The binder, a 64-residue miniprotein, covers a largely helical surface of the Mut7-C RNAse domain-containing protein from Desulfobacterales, along with a neighboring strand and loops. This surface mixes exposed hydrophobic side chains with positively charged ones. All structures and binding effects described here are computed, not measured.

Target sequence: MGKSATIRFAADKNVGKLAKWLRLLGFDTLYESDAPKAGTTGFWEKDRIFLTRTKKRFLGHTGLQHHIFISSDRVADQLVEVIQTLGFVSADLRLFSRCIRCNQPIKTVGKEEVVASVPEYVWEIHDVFKSCGSCGRVYWPGSHIERSYKMITRLFS

Starting binder: MTLAERMREAQEAIFDYLEEAFLRNRPFDDESVIREAGVSREDFEELKNAGPPVSDYLELPNPQ

The predicted pose of the binder on its target:
Amino acid sequence: MGKSATIRFAADKNVGKLAKWLRLLGFDTLYESDAPKAGTTGFWEKDRIFLTRTKKRFLGHTGLQHHIFISSDRVADQLVEVIQTLGFVSADLRLFSRCIRCNQPIKTVGKEEVVASVPEYVWEIHDVFKSCGSCGRVYWPGSHIERSYKMITRLFS
Amino acid sequence: MTLAERMREAQEAIFDYLEEAFLRNRPFDDESVIREAGVSREDFEELKNAGPPVSDYLELPNPQ
């Protein structure tokens, strides 16, 4: 199992863009400004890595075991900072695994369960579907998954 | 061409643009995507409302 299933984040309010991108990559990432929708219970759990652009919070006592200071204001560069600090490789990522809105794992659902929930042209050409149990969004694999891996891999170089 | 083929082509054009915008740190909005990806507004709205591939990428915050 890759690092996305093991490493969890707590994102300060000033890194909300980064939090959503980390969720897209498969990381459990609580975002401080998502109260109360995204299950912010557990934000301060010890094993979450705190991400912040505020030096006082980076240096402060949050109770979390690890803090990462994010220096860039551009989200692509922020992703590079996290990737390099933690030593991620593309094999550690799990796209198609987590809802970016709800921070919940998306779960496989039967194709017939979603026939009314997706356009016919999507349903006809895809055999695998997942959904978010919190918001109900339906996900399917497509070229965007491979595109996302390729795009993020370019950030590693 | 079939509807599925048209939607797939429109989706690929949208992703080509969004990936370029993200990598180039360029802001975008619905209008710039429609214009620059060269897709009809009808197809863009259909794809945006269909679900997460397009809607997730549009909901990710823009680069500055």

## Mutant 1

Q: The binder's last residue, Gln64, only grazes the target's Lys17 and Asp73. What does Q64Y do?

A: The mutant is far superior to the start by the score and becomes the current lead. Tyr64 packs against the target's Asp73 and Arg74 and makes a backbone hydrogen bond with Lys17. New backbone bonds to the target's Trp21 and Val75 suggest a better anchored tail, although bonds to Arg137 and Ser148 disappear.

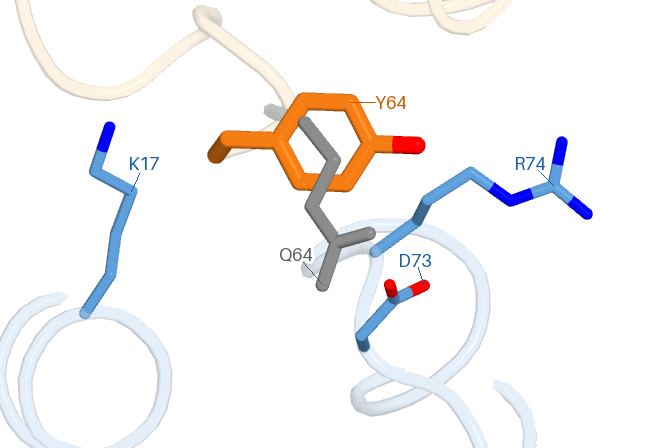
Q64Y near the target's Lys17, Asp73 and Arg74, with the old side chain gray, the new one orange and target residues blue. The close-ups each come from a single predicted structure, whose polar contacts are dashed; a bond that most other predictions lack is treated as absent in the text.

## Mutant 2

Q: In the current lead, Pro61 of helix 4 touches the target's Met151, and Tyr64 contacts Lys17, Asp73 and Arg74. What about P61Y+Y64Q?

A: This is expected to be a much stronger binder, and it takes over as the current lead. Tyr61 packs on the target's Trp21 and Met151 and hydrogen-bonds to Ser148, while the restored Gln64 keeps only the Lys17 bond. P61Y is now the sole difference from the start, so it accounts for the gain over that design, probably by filling hydrophobic space that proline cannot reach.

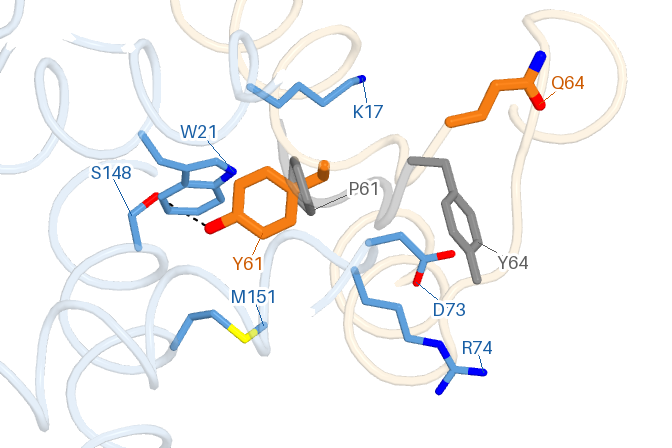
P61Y+Y64Q with the target's Lys17, Trp21, Asp73, Arg74, Ser148 and Met151.

## Mutant 3

Q: On helix 1, Phe15 rests on the target's His144 and Arg147, and Phe22 on Trp21, Val75, Ala76 and Met151. How does F15Y+F22M fare?

A: By the score, it is inferior to the current lead. Tyr15 keeps both partners, but Met22 loses the target's Val75 and Met151. A flexible chain may fill this patch less well than a ring, though neither mutation is tried alone.

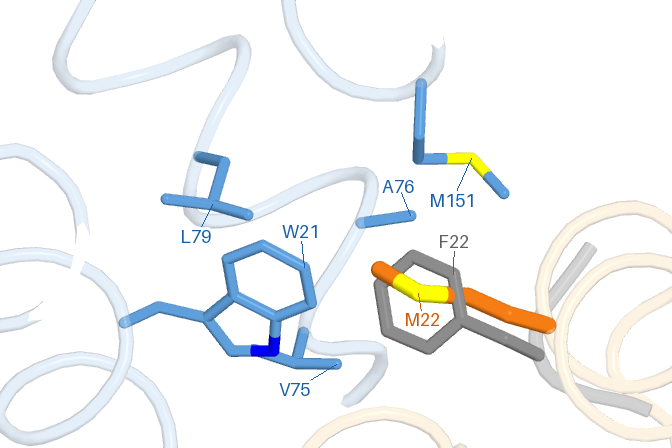
F22M among the target's Trp21, Val75, Ala76, Leu79 and Met151.

## Mutant 4

Q: The binder's loop residue Arg26 has no lasting contact with the target. What comes of reversing its charge with R26E?

A: The score is about level with the current lead's. Glu26 also stays clear of the target, which probably leaves its charge little to act on.

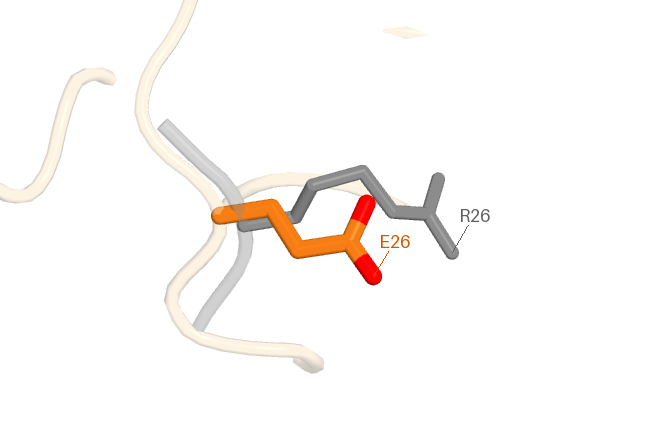
R26E, with no target residue near enough to draw.

## Mutant 5

Q: Ala13, on helix 1, makes no steady contact with the target. What happens with A13R?

A: Predicted binding is essentially unchanged. Despite its length, Arg13 finds no partner on the target.

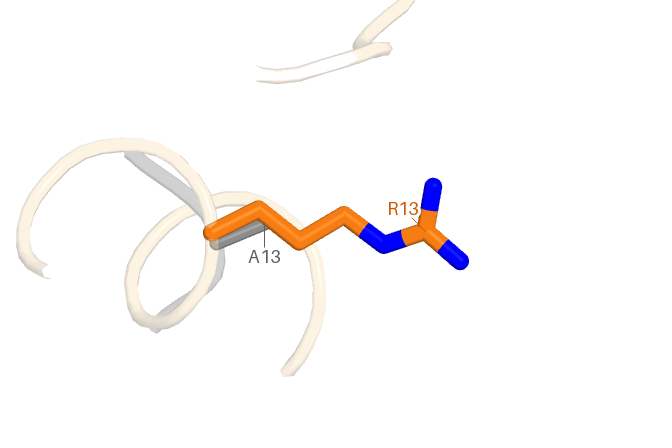
A13R, with no target residue in drawing range.

## Mutant 6

Q: Glu45 of helix 3 sits off the interface. How does the hydrophobic substitution E45L compare?

A: It roughly ties with the current lead. Leu45 does not engage the target, and the binder's Glu46 loses its hydrogen bond to the target's Tyr121 at no apparent cost.

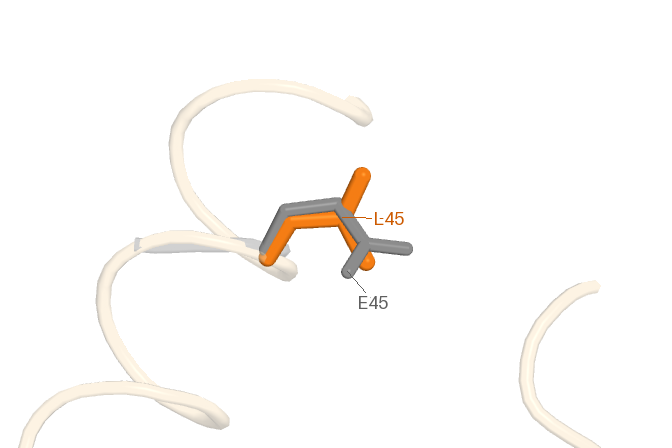
E45L, with no target residue close enough to show.

## Mutant 7

Q: Glu19 on helix 1 packs against the target's Arg147 and Met151 and forms a salt bridge with the arginine. What does E19L do?

A: Binding is expected to stay much the same. Leu19 keeps only the Met151 contact. The bridge may be expendable because the binder's Glu12 and Asp16 also pair with that arginine.

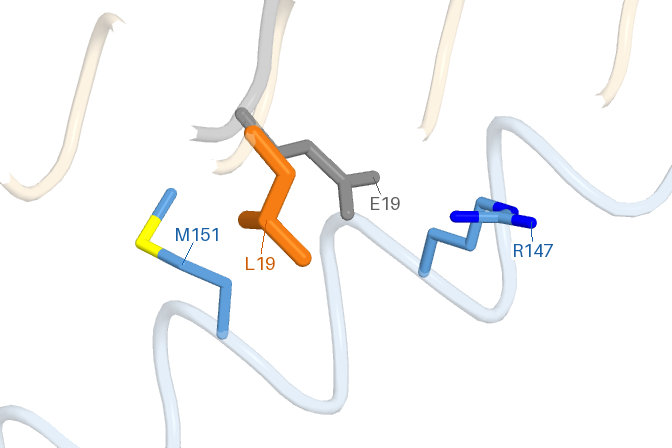
E19L beside the target's Arg147 and Met151.

## Mutant 8

Q: Neither Ala13 nor Glu45 of the binder holds on to the target. What does A13R+E45L give?

A: The pair scores on a par with the current lead. As in the single mutants, both new side chains remain outside the interface.

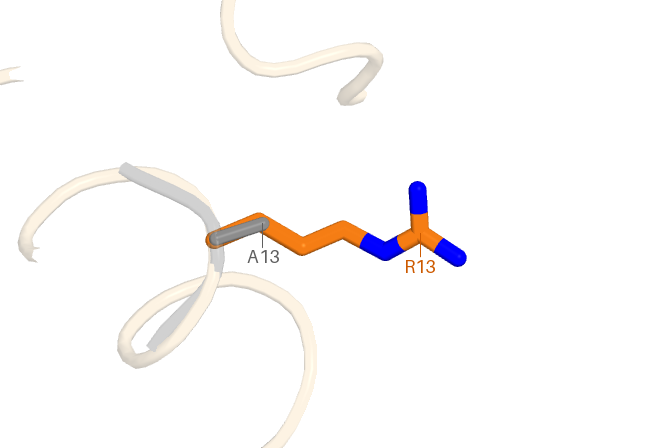
A13R in this double mutant, with no target residue near enough to draw.

## Mutant 9

Q: Ala50 of helix 3 touches the target's Pro119. What is the effect of A50Y?

A: There is little change in the score. Tyr50 packs on the same proline, so the larger ring seems to fit without finding new partners. Elsewhere, the binder's Leu23 regains a contact with the target's Arg154.

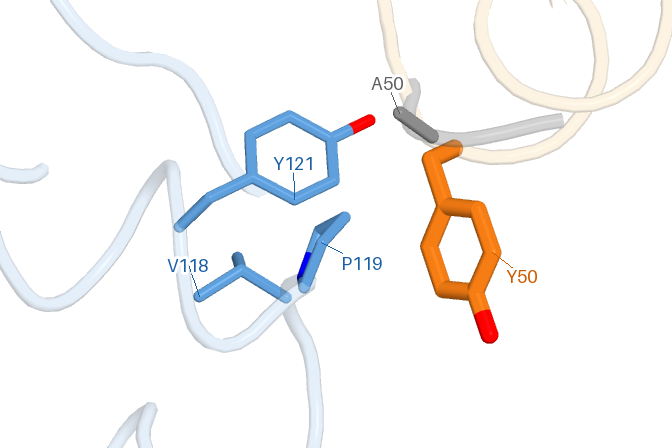
A50Y near the target's Val118, Pro119 and Tyr121.

## Mutant 10

Q: The binder's Phe15 lies against the target's His144 and Arg147. How does the polar replacement F15Q fare?

A: It is predicted to bind about as well as the current lead. Gln15 keeps both contacts and adds a hydrogen bond to the His144 backbone, so this polar site apparently needs no ring.

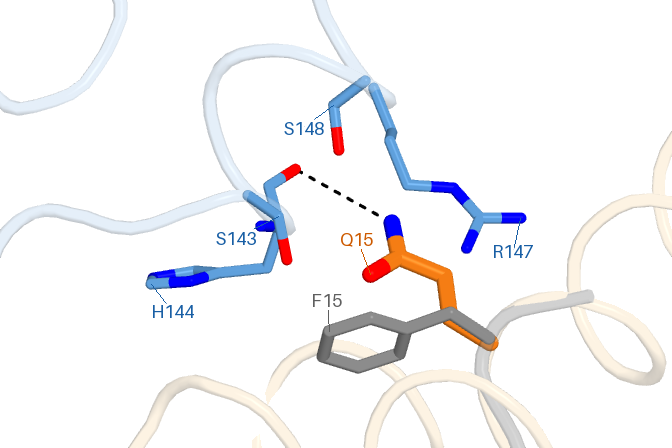
F15Q with the target's Ser143, His144, Arg147 and Ser148.

## Mutant 11

Q: The binder's Ala13 and Arg26 both lack steady target contacts. What about A13R+R26E?

A: The score hardly moves. Neither new residue engages the target, matching their behavior alone.

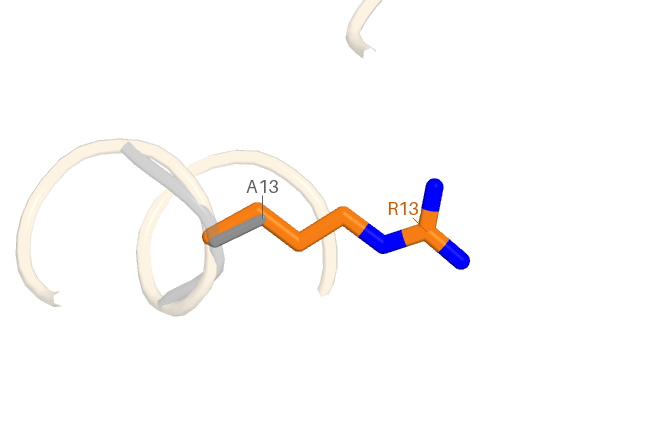
A13R in this pairing, with no target residue in drawing range.

## Mutant 12

Q: Glu12 on helix 1 hydrogen-bonds to the target's Ser143 and pairs with Arg147. Asp56 on helix 4 touches the target's Ile100 and pairs with Arg137. What does E12I+D56F do?

A: A much weaker binder is expected. Ile12 makes no steady contact, while Phe56 packs on the target's Ile100, Arg137 and Tyr139. Two salt bridges are gone, as is the bond from the binder's Ser55 to Arg137, and the new packing seems a poor substitute.

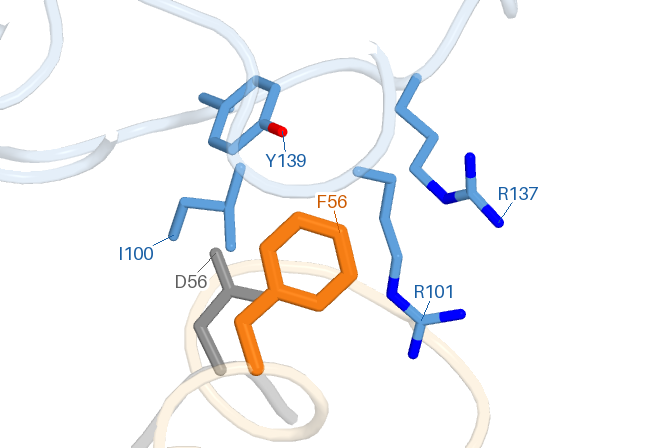
D56F with the target's Ile100, Arg101, Arg137 and Tyr139.

## Mutant 13

Q: The binder's loop residue Asn25 leans on the target's Arg74. How does N25P compare?

A: The score barely separates it from the current lead. Pro25 keeps the contact, suggesting that the loop tolerates a stiffer backbone.

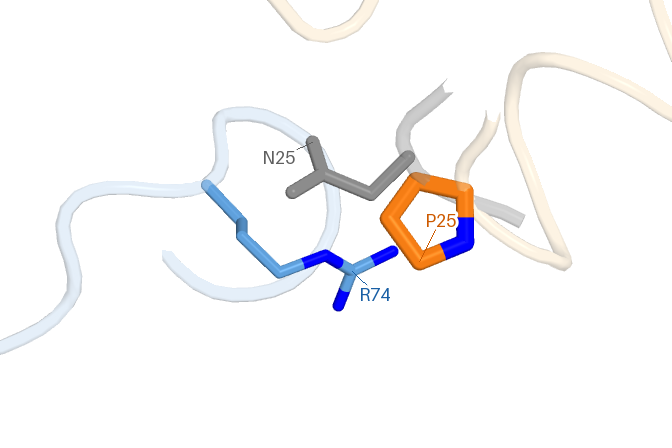
N25P next to the target's Arg74.

## Mutant 14

Q: The binder's Asp56 touches the target's Ile100 and forms a salt bridge with Arg137. What does D56F do alone?

A: It is inferior to the current lead by the score. Phe56 again packs on the target's Ile100, Arg137 and Tyr139, but the bridge and the binder's Ser55 bond are lost, suggesting that the arginine prefers an acidic partner. The drop is smaller than with E12I+D56F, so losing Glu12 probably adds its own penalty.

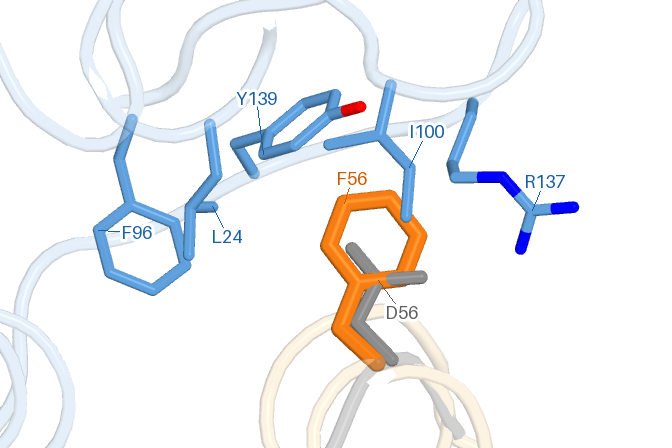
D56F among the target's Leu24, Phe96, Ile100, Arg137 and Tyr139.

## Mutant 15

Q: On helix 4, Glu59 forms a salt bridge with the target's Lys20 and a backbone bond with Lys17, while Tyr61 contacts Trp21, Met151 and Ser148. What about E59M+Y61L?

A: Expected binding is comparable to the current lead's. Met59 loses the bridge but keeps the backbone bond and packs on Lys20. Leu61 still covers Trp21 and Met151, and the binder's Tyr57 now bonds to the backbone of the target's Ser148. Hydrophobic bulk may matter more at position 61 than the hydroxyl, though the paired mutations leave this uncertain.

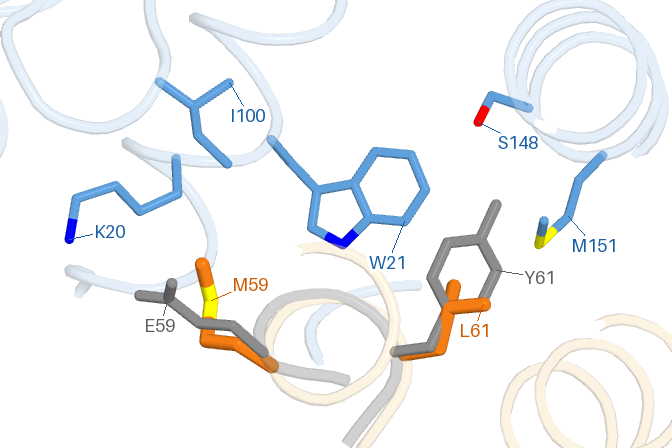
E59M+Y61L with the target's Lys20, Trp21, Ile100, Ser148 and Met151.

## Mutant 16

Q: Pro52 of helix 4 nestles against the target's Arg137, Val138, Tyr139 and Trp140. What follows from P52L?

A: The mutant is expected to be a weaker binder. Leu52 loses the target's Val138, and the binder's Ser55 no longer bonds to Arg137. Proline's compact, rigid ring probably seats the helix better against this strand.

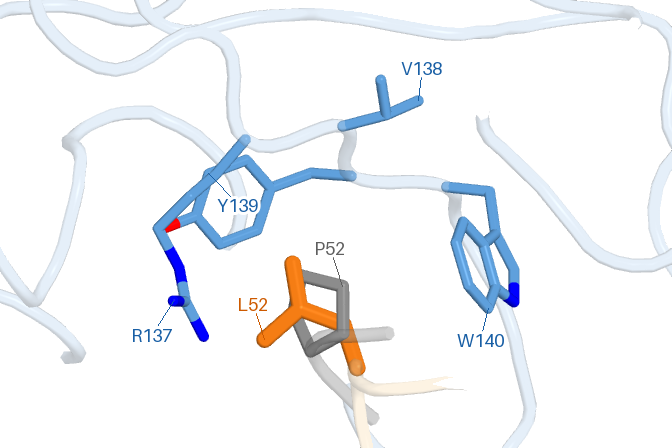
P52L against the target's Arg137, Val138, Tyr139 and Trp140.

## What the predictions favor

The best design overall is mutant 2, which carries only P61Y and is far superior to the start by the score.

Final binder: MTLAERMREAQEAIFDYLEEAFLRNRPFDDESVIREAGVSREDFEELKNAGPPVSDYLELYNPQ

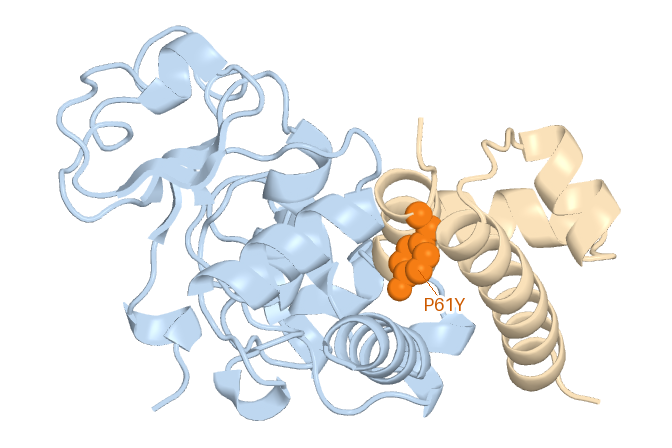
The final complex, with the target pale blue, the binder pale orange and the side chain that differs from the start as orange spheres.

The predictions favor hydrophobic cover for the target's Trp21 and Met151. That means a large side chain at binder position 61, tyrosine or possibly leucine, and probably phenylalanine at 22, with Leu60 also packing on Trp21. They also favor acidic partners for the target's arginines, Asp56 for Arg137 and probably Glu12 for Arg147, along with Pro52 against the target's strand.

Binder positions 13, 15, 19, 25, 26, 45 and 50 accept the substitutions tried without predicted gain. The changes to avoid are trading the acids at 12 and 56 for hydrophobic residues, replacing Pro52 with leucine and, less certainly, giving up the ring at 22.